Target, large ribosomal RNA subunit accumulation protein YceD from Chitinibacteraceae: MTIIHSADFAREGGELSGVLAIADMDRLHDLLAKIDGDVTWHLAGGVDKLERPYLHLTVSAVVGVICQRCLKPMPFNISADTVLTQFPAEELLDEAVAQDEDLEGIVIEPELDVEMLIEDEMLLALPYAPRHEKCEPAGDAVKPAGEAKPNPFAVLAKLKTRKAEDSN

Starting binder: NERREELRELFSKLRRVARQLLYFLRLWRRAFRERGDGYYSKKFYSAYERIIRRLLRRFFRIRRAIERALRRQ

Predicted structure:
């Protein structure tokens, strides 16, 4: 577990990097076909021209996802490169985003968990409805892919038409 | 015609973000209902909140782009 003061780290020009096991990223497990593999990451702090602290985070991994056409596993490359500008409060961040459509940001966190931030980037990068470039649609009597987990985003869309119930 | 294609793409992006939002809102509500008073529950709850806020900002950015495209028509 790596905890930083997000603004102090940024103002000091901090730099961290490492490798995390996908098996240790609990929030991803229901979204992936398998949990083996590693995530490579780099985090750098800085201050922009407007004297705002930011974090520059890169995250790279190859994950297994479920093709939404054939329901078999497929690889998916995650390559996130994100600058998160920091603000003292949500209202200031919202105002800044309204003025700059390309801005992404977070509120300053005195105890920011870097591993959770990396996991957030992985979650945001996952495709909604991944498909092989060429594959056969699952048959008309398709049972769920037994050993592979379905894409939860696609499952959520199906559940909206049948039940208003949580499922994991 | 170019603007119709732009609008079609923007609405497609909006639907994707909305579906991501619904997924994470469901997880967030579950964590909220099952939260304890401990450090783990607060950390877990807070992490979903951050993702939801980022997705909301993306949603409103796309909505503003749609509004601008409609005004040009």
């Amino acid at each position: 577990m790596t905890i930083i003061h997000s603004a102090d780290f940024a103002r000091e020009g901090g730099e961290l990097s490492g490798v995390l096991a996908i098996a240790d990223m609990d929030r991803l497990h229901d979204l992936l076909a398998k949990i083996d593999g590693d995530v490579t990451w780099h985090l750098a702090g800085g201050v922009d021209k407007l004297e705002r602290p930011y974090l520059h985070l890169t995250v790279s991994a190859v994950v297994g996802v479920i093709c939404q056409r054939c329901l078999k596993p497929m690889p998916f490359n995650i390559s996130a490169d994100t600058v998160l500008t920091q603000f003292p409060a949500e209202e200031l961040l919202d105002e800044a985003v309204a003025q700059d459509e390309d801005l992404e940001g977070i509120v300053i966190e005195p105890e920011l968990d870097v591993e959770m931030l990396i996991e957030d980037e992985m979650l945001l990068a996952l495709p909604y409805a991944p498909r092989h470039e060429k594959c056969e649609p699952a048959g008309d009597a398709v049972k769920p892919a037994g050993e592979a987990k379905p894409n939860p985003f696609a499952v959520l869309a199906k559940l909206k038409t049948r039940k208003a119930e949580d499922s994991n | 015609n170019e603007r119709r294609e732009e609008l079609r793409e923007l609405f497609s992006k909006l639907r994707r973000v909305a579906r991501q939002l619904l997924y994470f809102l469901r997880l967030w509500r579950r964590a909220f209902r099952e939260r304890g008073d401990g450090y783990y529950s607060k950390k877990f709850y807070s992490a979903y909140e951050r993702i939801i806020r980022r997705l909301l900002r993306r949603f409103f950015r796309i909505r503003r782009a749609i509004e601008r495209a409609l005004r040009r028509q």

All structures here are modeled, and the effects on binding are estimates that no experiment has tested.

## Step 1: Position 54

What does R54→W do in the binder's second helix?

Result: Predicted affinity is about unchanged, so the starting design remains the incumbent. Arginine forms salt bridges with the target's E104 and E121 and rests against its L124. Tryptophan instead meets target V97, but the binder docks differently, so this is no simple exchange of side chains.

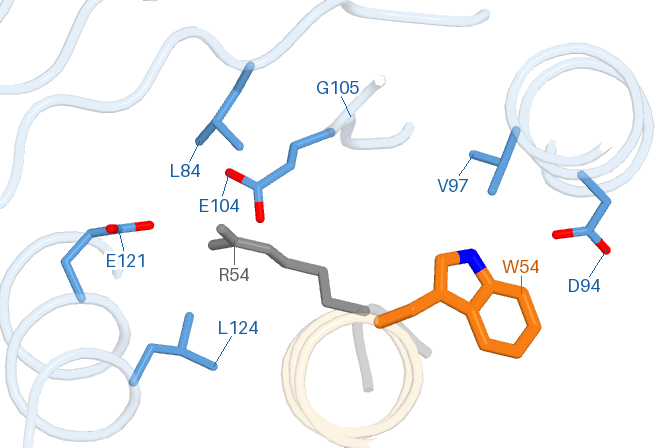
R54→W near target E104, E121 and V97, with the old side chain gray, the new one orange and target residues blue. Only one of the repeated predictions is pictured each time, with dashes for its possible hydrogen bonds; only those that persist from model to model count as bonds in the text.

## Step 2: Position 24

How does F24→W fare in the binder's first helix?

Result: Predicted affinity decreases, and the mutation is dropped. Phenylalanine lies against target L123 and F153, while tryptophan keeps L123 and trades F153 for L31. Binder R50 also comes near the like-charged target R27, suggesting that the bulkier ring disturbs the fit.

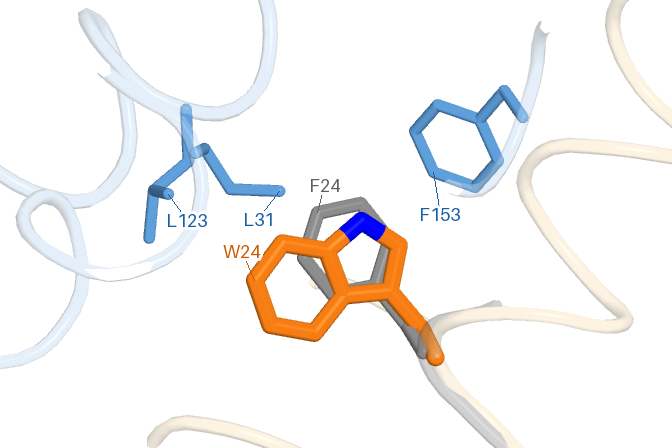
F24→W with target L31, L123 and F153.

## Step 3: Position 68

What follows from R68→K, late in the second helix?

Result: The mutation is predicted to be harmless but no improvement, and the incumbent stays. Both side chains form a salt bridge with target E101, so either positive group seems to serve.

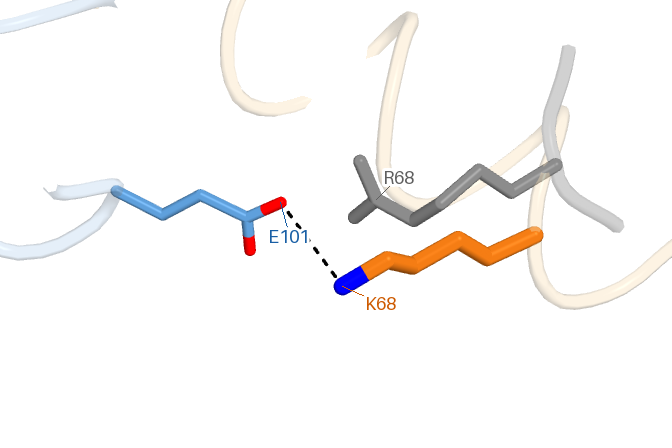
R68→K beside target E101.

## Step 4: Position 26

What happens with R26→G in the first helix?

Result: Expected affinity holds about level, and arginine is retained. It only grazes target L156, and glycine makes no lasting contact, so there is probably little to lose.

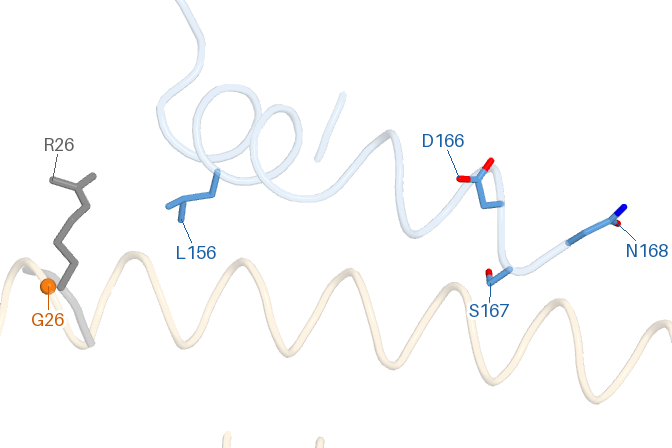
R26→G near target L156 and D166.

## Step 5: Position 16

What is the effect of R16→Q in the first helix?

Result: Predicted affinity increases, making this the new incumbent. Both residues lie against target Y128, so that contact needs no positive charge. Elsewhere, binder R58 gains contact with target L124, while binder K43 loses it with target M116. These shifts do not clearly explain the gain.

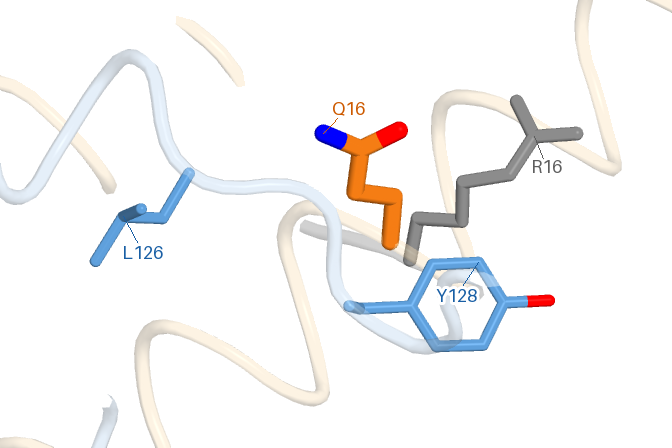
R16→Q with target L126 and Y128.

## Step 6: Positions 16 and 68

How does Q16→N/R68→D, one mutation in each helix, compare?

Result: The pair is disfavored by the calculation and discarded. The shorter asparagine still reaches target Y128, but aspartate replaces a salt bridge to target E101 with a like-charge encounter. Repulsion is a plausible cause, though neither mutation is tested alone.

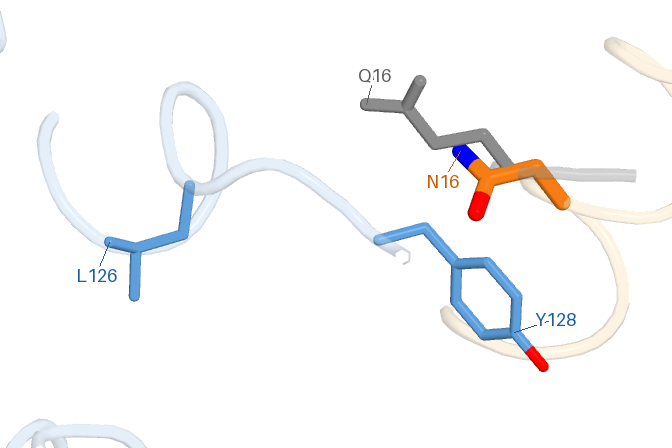
Q16→N with target L126 and Y128.

## Step 7: Position 61

What does R61→E do in the second helix?

Result: It is expected to reduce affinity and is not kept. Arginine hydrogen-bonds to the backbone of target E101 and L103 and pairs with target E104. Glutamate forfeits these bonds and brings negative charge near E101 and D102, probably a poor match for this acidic loop. Some hydrophobic contacts elsewhere also disappear.

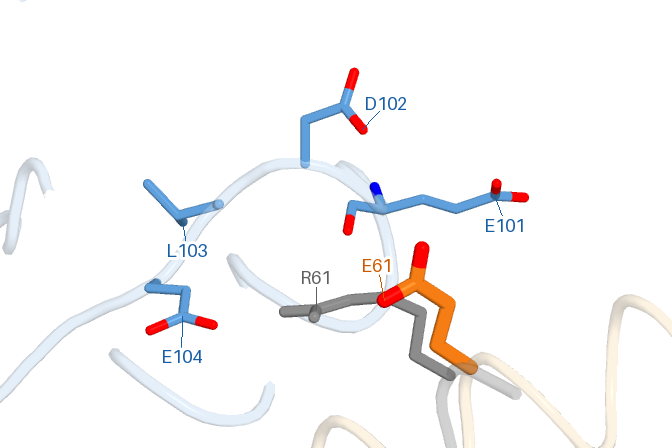
R61→E beside target E101, D102, L103 and E104.

## Step 8: Positions 55 and 61

What comes of L55→F/R61→F, both in the second helix?

Result: Predicted affinity decreases sharply, leaving the incumbent in place. F55 touches target L124, as leucine does. F61 rests on target E101 but cannot supply arginine's hydrogen bonds or salt bridge. That loss echoes step 7, although extra bulk at 55 may share the blame.

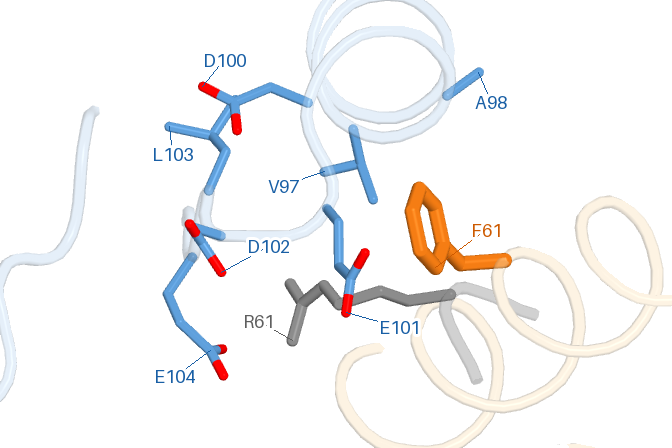
R61→F beside target E101, L103 and E104.

## Step 9: Positions 24 and 33

How does the first helix respond to F24→Y/R33→Y?

Result: The pair is predicted to be tolerated, without displacing the incumbent. Y24 preserves phenylalanine's contact with target L123, and neither residue at 33 engages the target consistently. A single ring may suit position 24 better than tryptophan's fused rings.

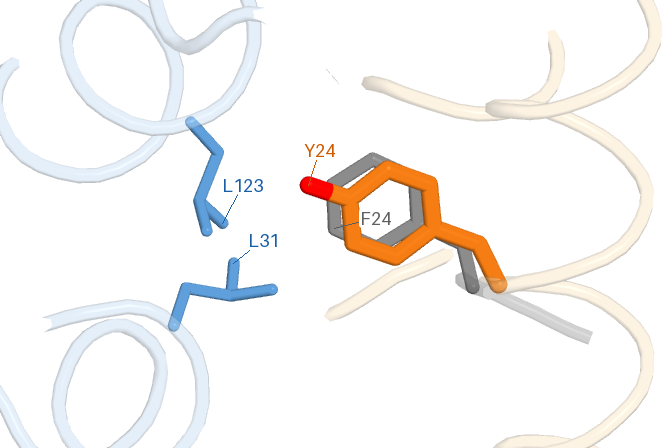
F24→Y with target L31 and L123.

## Step 10: Position 58

What follows from R58→A in the second helix?

Result: The mutation is predicted to be harmful and is set aside. Arginine pairs its charged tip with target E104 and also lies against target L124, while alanine reaches neither. Binder R61 loses its hydrogen bond to the target's L103 backbone too, hinting that the arginines hold this loop together.

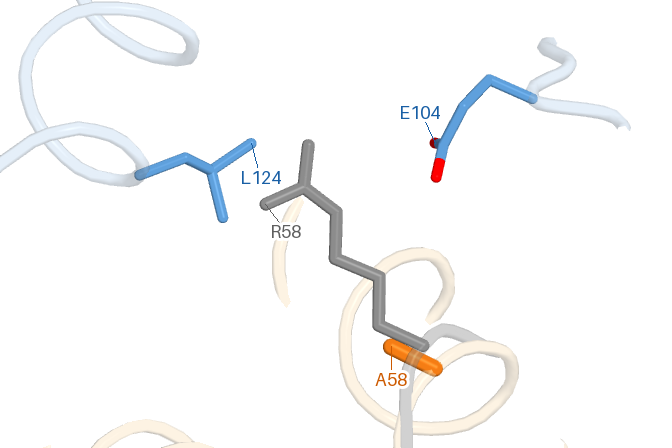
R58→A with target E104 and L124.

## Step 11: Positions 19 and 51

What happens with R19→I/I51→L, in the first and second helices respectively?

Result: The pair is expected to enhance affinity and joins Q16 in the new incumbent. I19 keeps arginine's contacts with target Y128 and A157 and adds F153, a natural partner for a nonpolar side chain. L51, like isoleucine, meets target D120, L123 and L124. Binder F44 and R54 gain contacts with target M116 and L84, respectively. Hydrophobic packing may improve, but neither mutation can be credited separately.

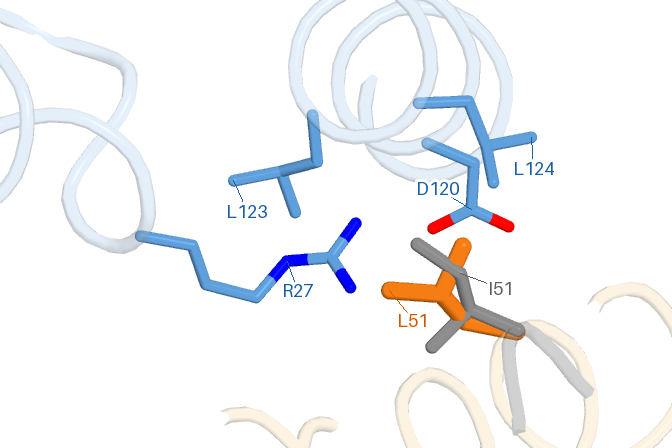
I51→L with target D120, L123 and L124.

## Step 12: Position 23

How does Y23→N fare in the first helix?

Result: Predicted affinity decreases, so tyrosine stays. Its ring spans target L31, P152, F153 and L156, a hydrophobic patch that the small, polar asparagine leaves. Binder I19 also loses target F153. A new salt bridge between binder R30 and target D30 apparently cannot compensate.

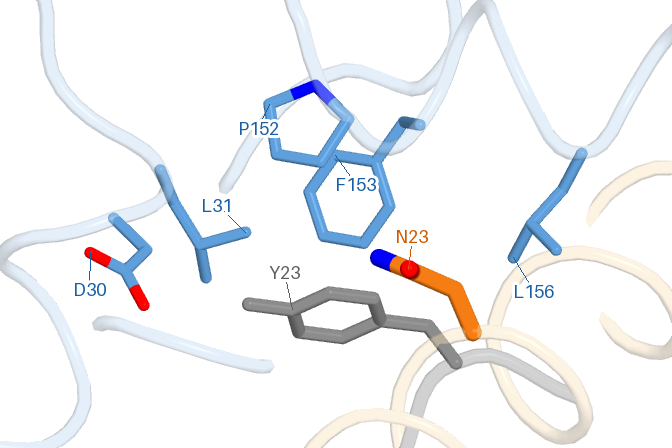
Y23→N with target L31, P152, F153 and L156.

## Step 13: Positions 23 and 57

What is the effect of Y23→I/R57→Y, one in each helix?

Result: The combination is predicted to be damaging and is not adopted. I23 retains only target F153 from tyrosine's patch. Y57 lies against target L93 and V97 and hydrogen-bonds to D94, but gives up arginine's salt bridges to E90 and D94. Either loss could account for the decrease.

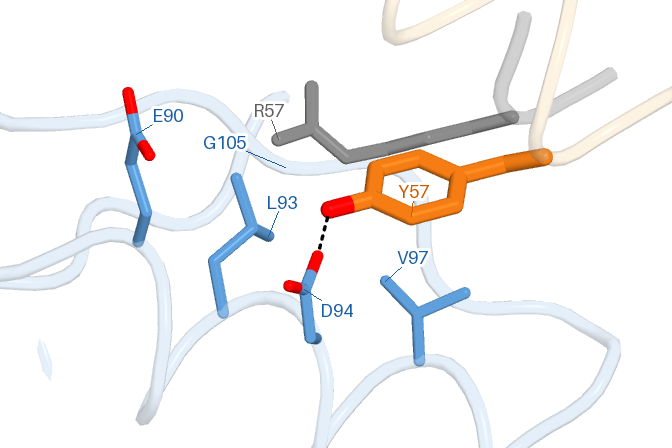
R57→Y with target E90, L93, D94 and V97.

## Step 14: Position 46

What does S46→H do in the second helix?

Result: Predicted affinity scarcely moves, and the incumbent stands. Serine has no stable partner, whereas histidine touches and hydrogen-bonds to target E109. Binder A47 meanwhile loses target M116, which may offset the new bond.

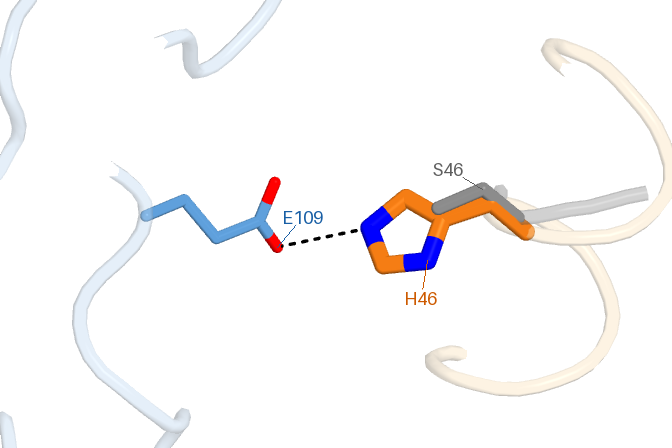
S46→H beside target E109.

## Step 15: Position 30

What comes of R30→E in the first helix?

Result: The charge reversal is predicted to be neutral and is not carried forward. Neither side chain holds a target contact, which probably explains the indifference. Binder R61 loses its salt bridge to target E104 without evident cost.

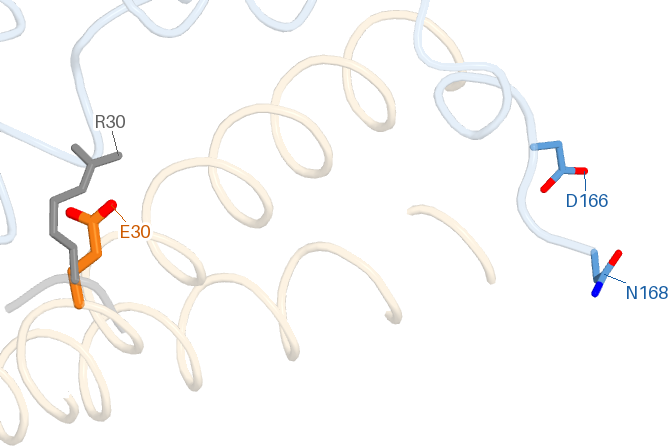
R30→E with target D166 and N168.

## Step 16: Position 22

How does L22→F, in the first helix, compare?

Result: Expected affinity is much the same, so leucine remains. It just brushes target L156, while phenylalanine leans on target K160. This contact seems too peripheral to matter.

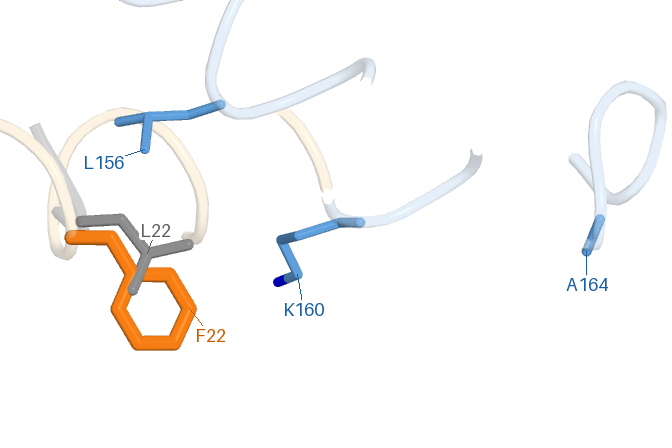
L22→F with target L156, K160 and A164.

## Step 17: Position 50

What happens with R50→Q in the second helix?

Result: Predicted affinity decreases greatly, and the mutation is rejected. Arginine lies against target I106 and L117 and forms salt bridges with E109 and D120. The shorter, neutral glutamine only skims target E101. The binder shifts, and its A47, R54 and R61 lose contacts, suggesting that R50 anchors the helix.

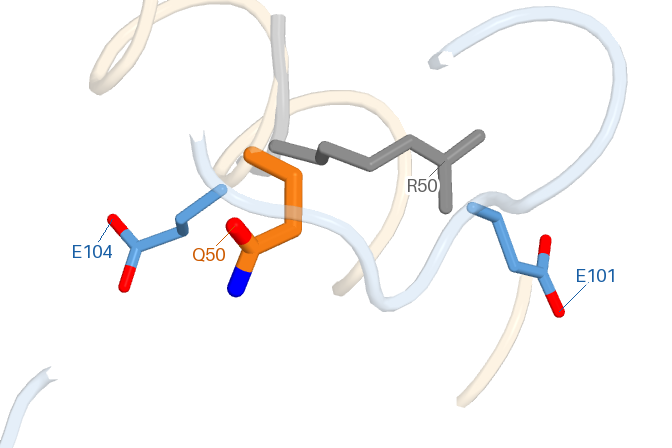
R50→Q near target E101 and E104, with the old binder laid onto the new pose.

## The final design

The best design carries R16→Q/R19→I/I51→L. Its predicted affinity is far higher than at the start, and its interface is modeled with confidence.

Final binder: NERREELRELFSKLRQVAIQLLYFLRLWRRAFRERGDGYYSKKFYSAYERLIRRLLRRFFRIRRAIERALRRQ

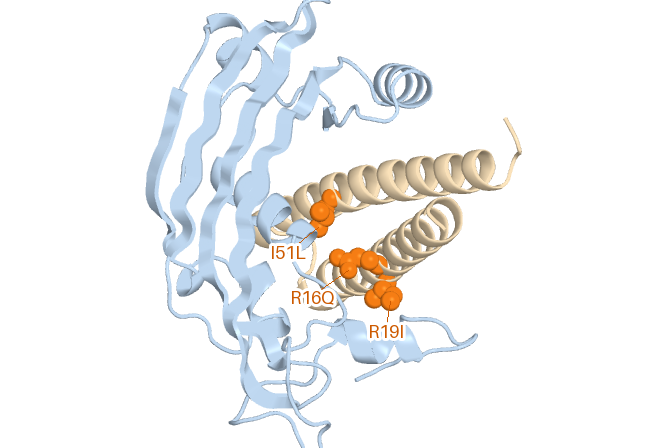
The final complex, with the target pale blue, the binder pale orange and side chains that differ from the start as orange spheres.

## What the target wants

The predictions favor positive charge along the binder's second helix, facing the target's acidic residues. The clearest case is R50, reaching target E109 and D120, followed by R58 and R61 at the target's E101–E104 loop. Binder R57 and R68 also form salt bridges, though their loss is tested only alongside other mutations, and lysine serves at 68.

The calculations also favor hydrophobic coverage: a broad ring at binder position 23 over target L31, P152, F153 and L156, and phenylalanine or tyrosine at 24 against target L123. Isoleucine at 19 and leucine at 51 are favored as a pair. Glutamine is preferred to arginine at 16, where in the final model it meets target Y128 and hydrogen-bonds to the L126 backbone.

Binder positions 22, 26, 30, 33 and 46 appear permissive for the substitutions tried. The predictions argue against neutralizing R50, truncating R58, placing acidic side chains beside target E101, shrinking Y23 or enlarging F24 to tryptophan.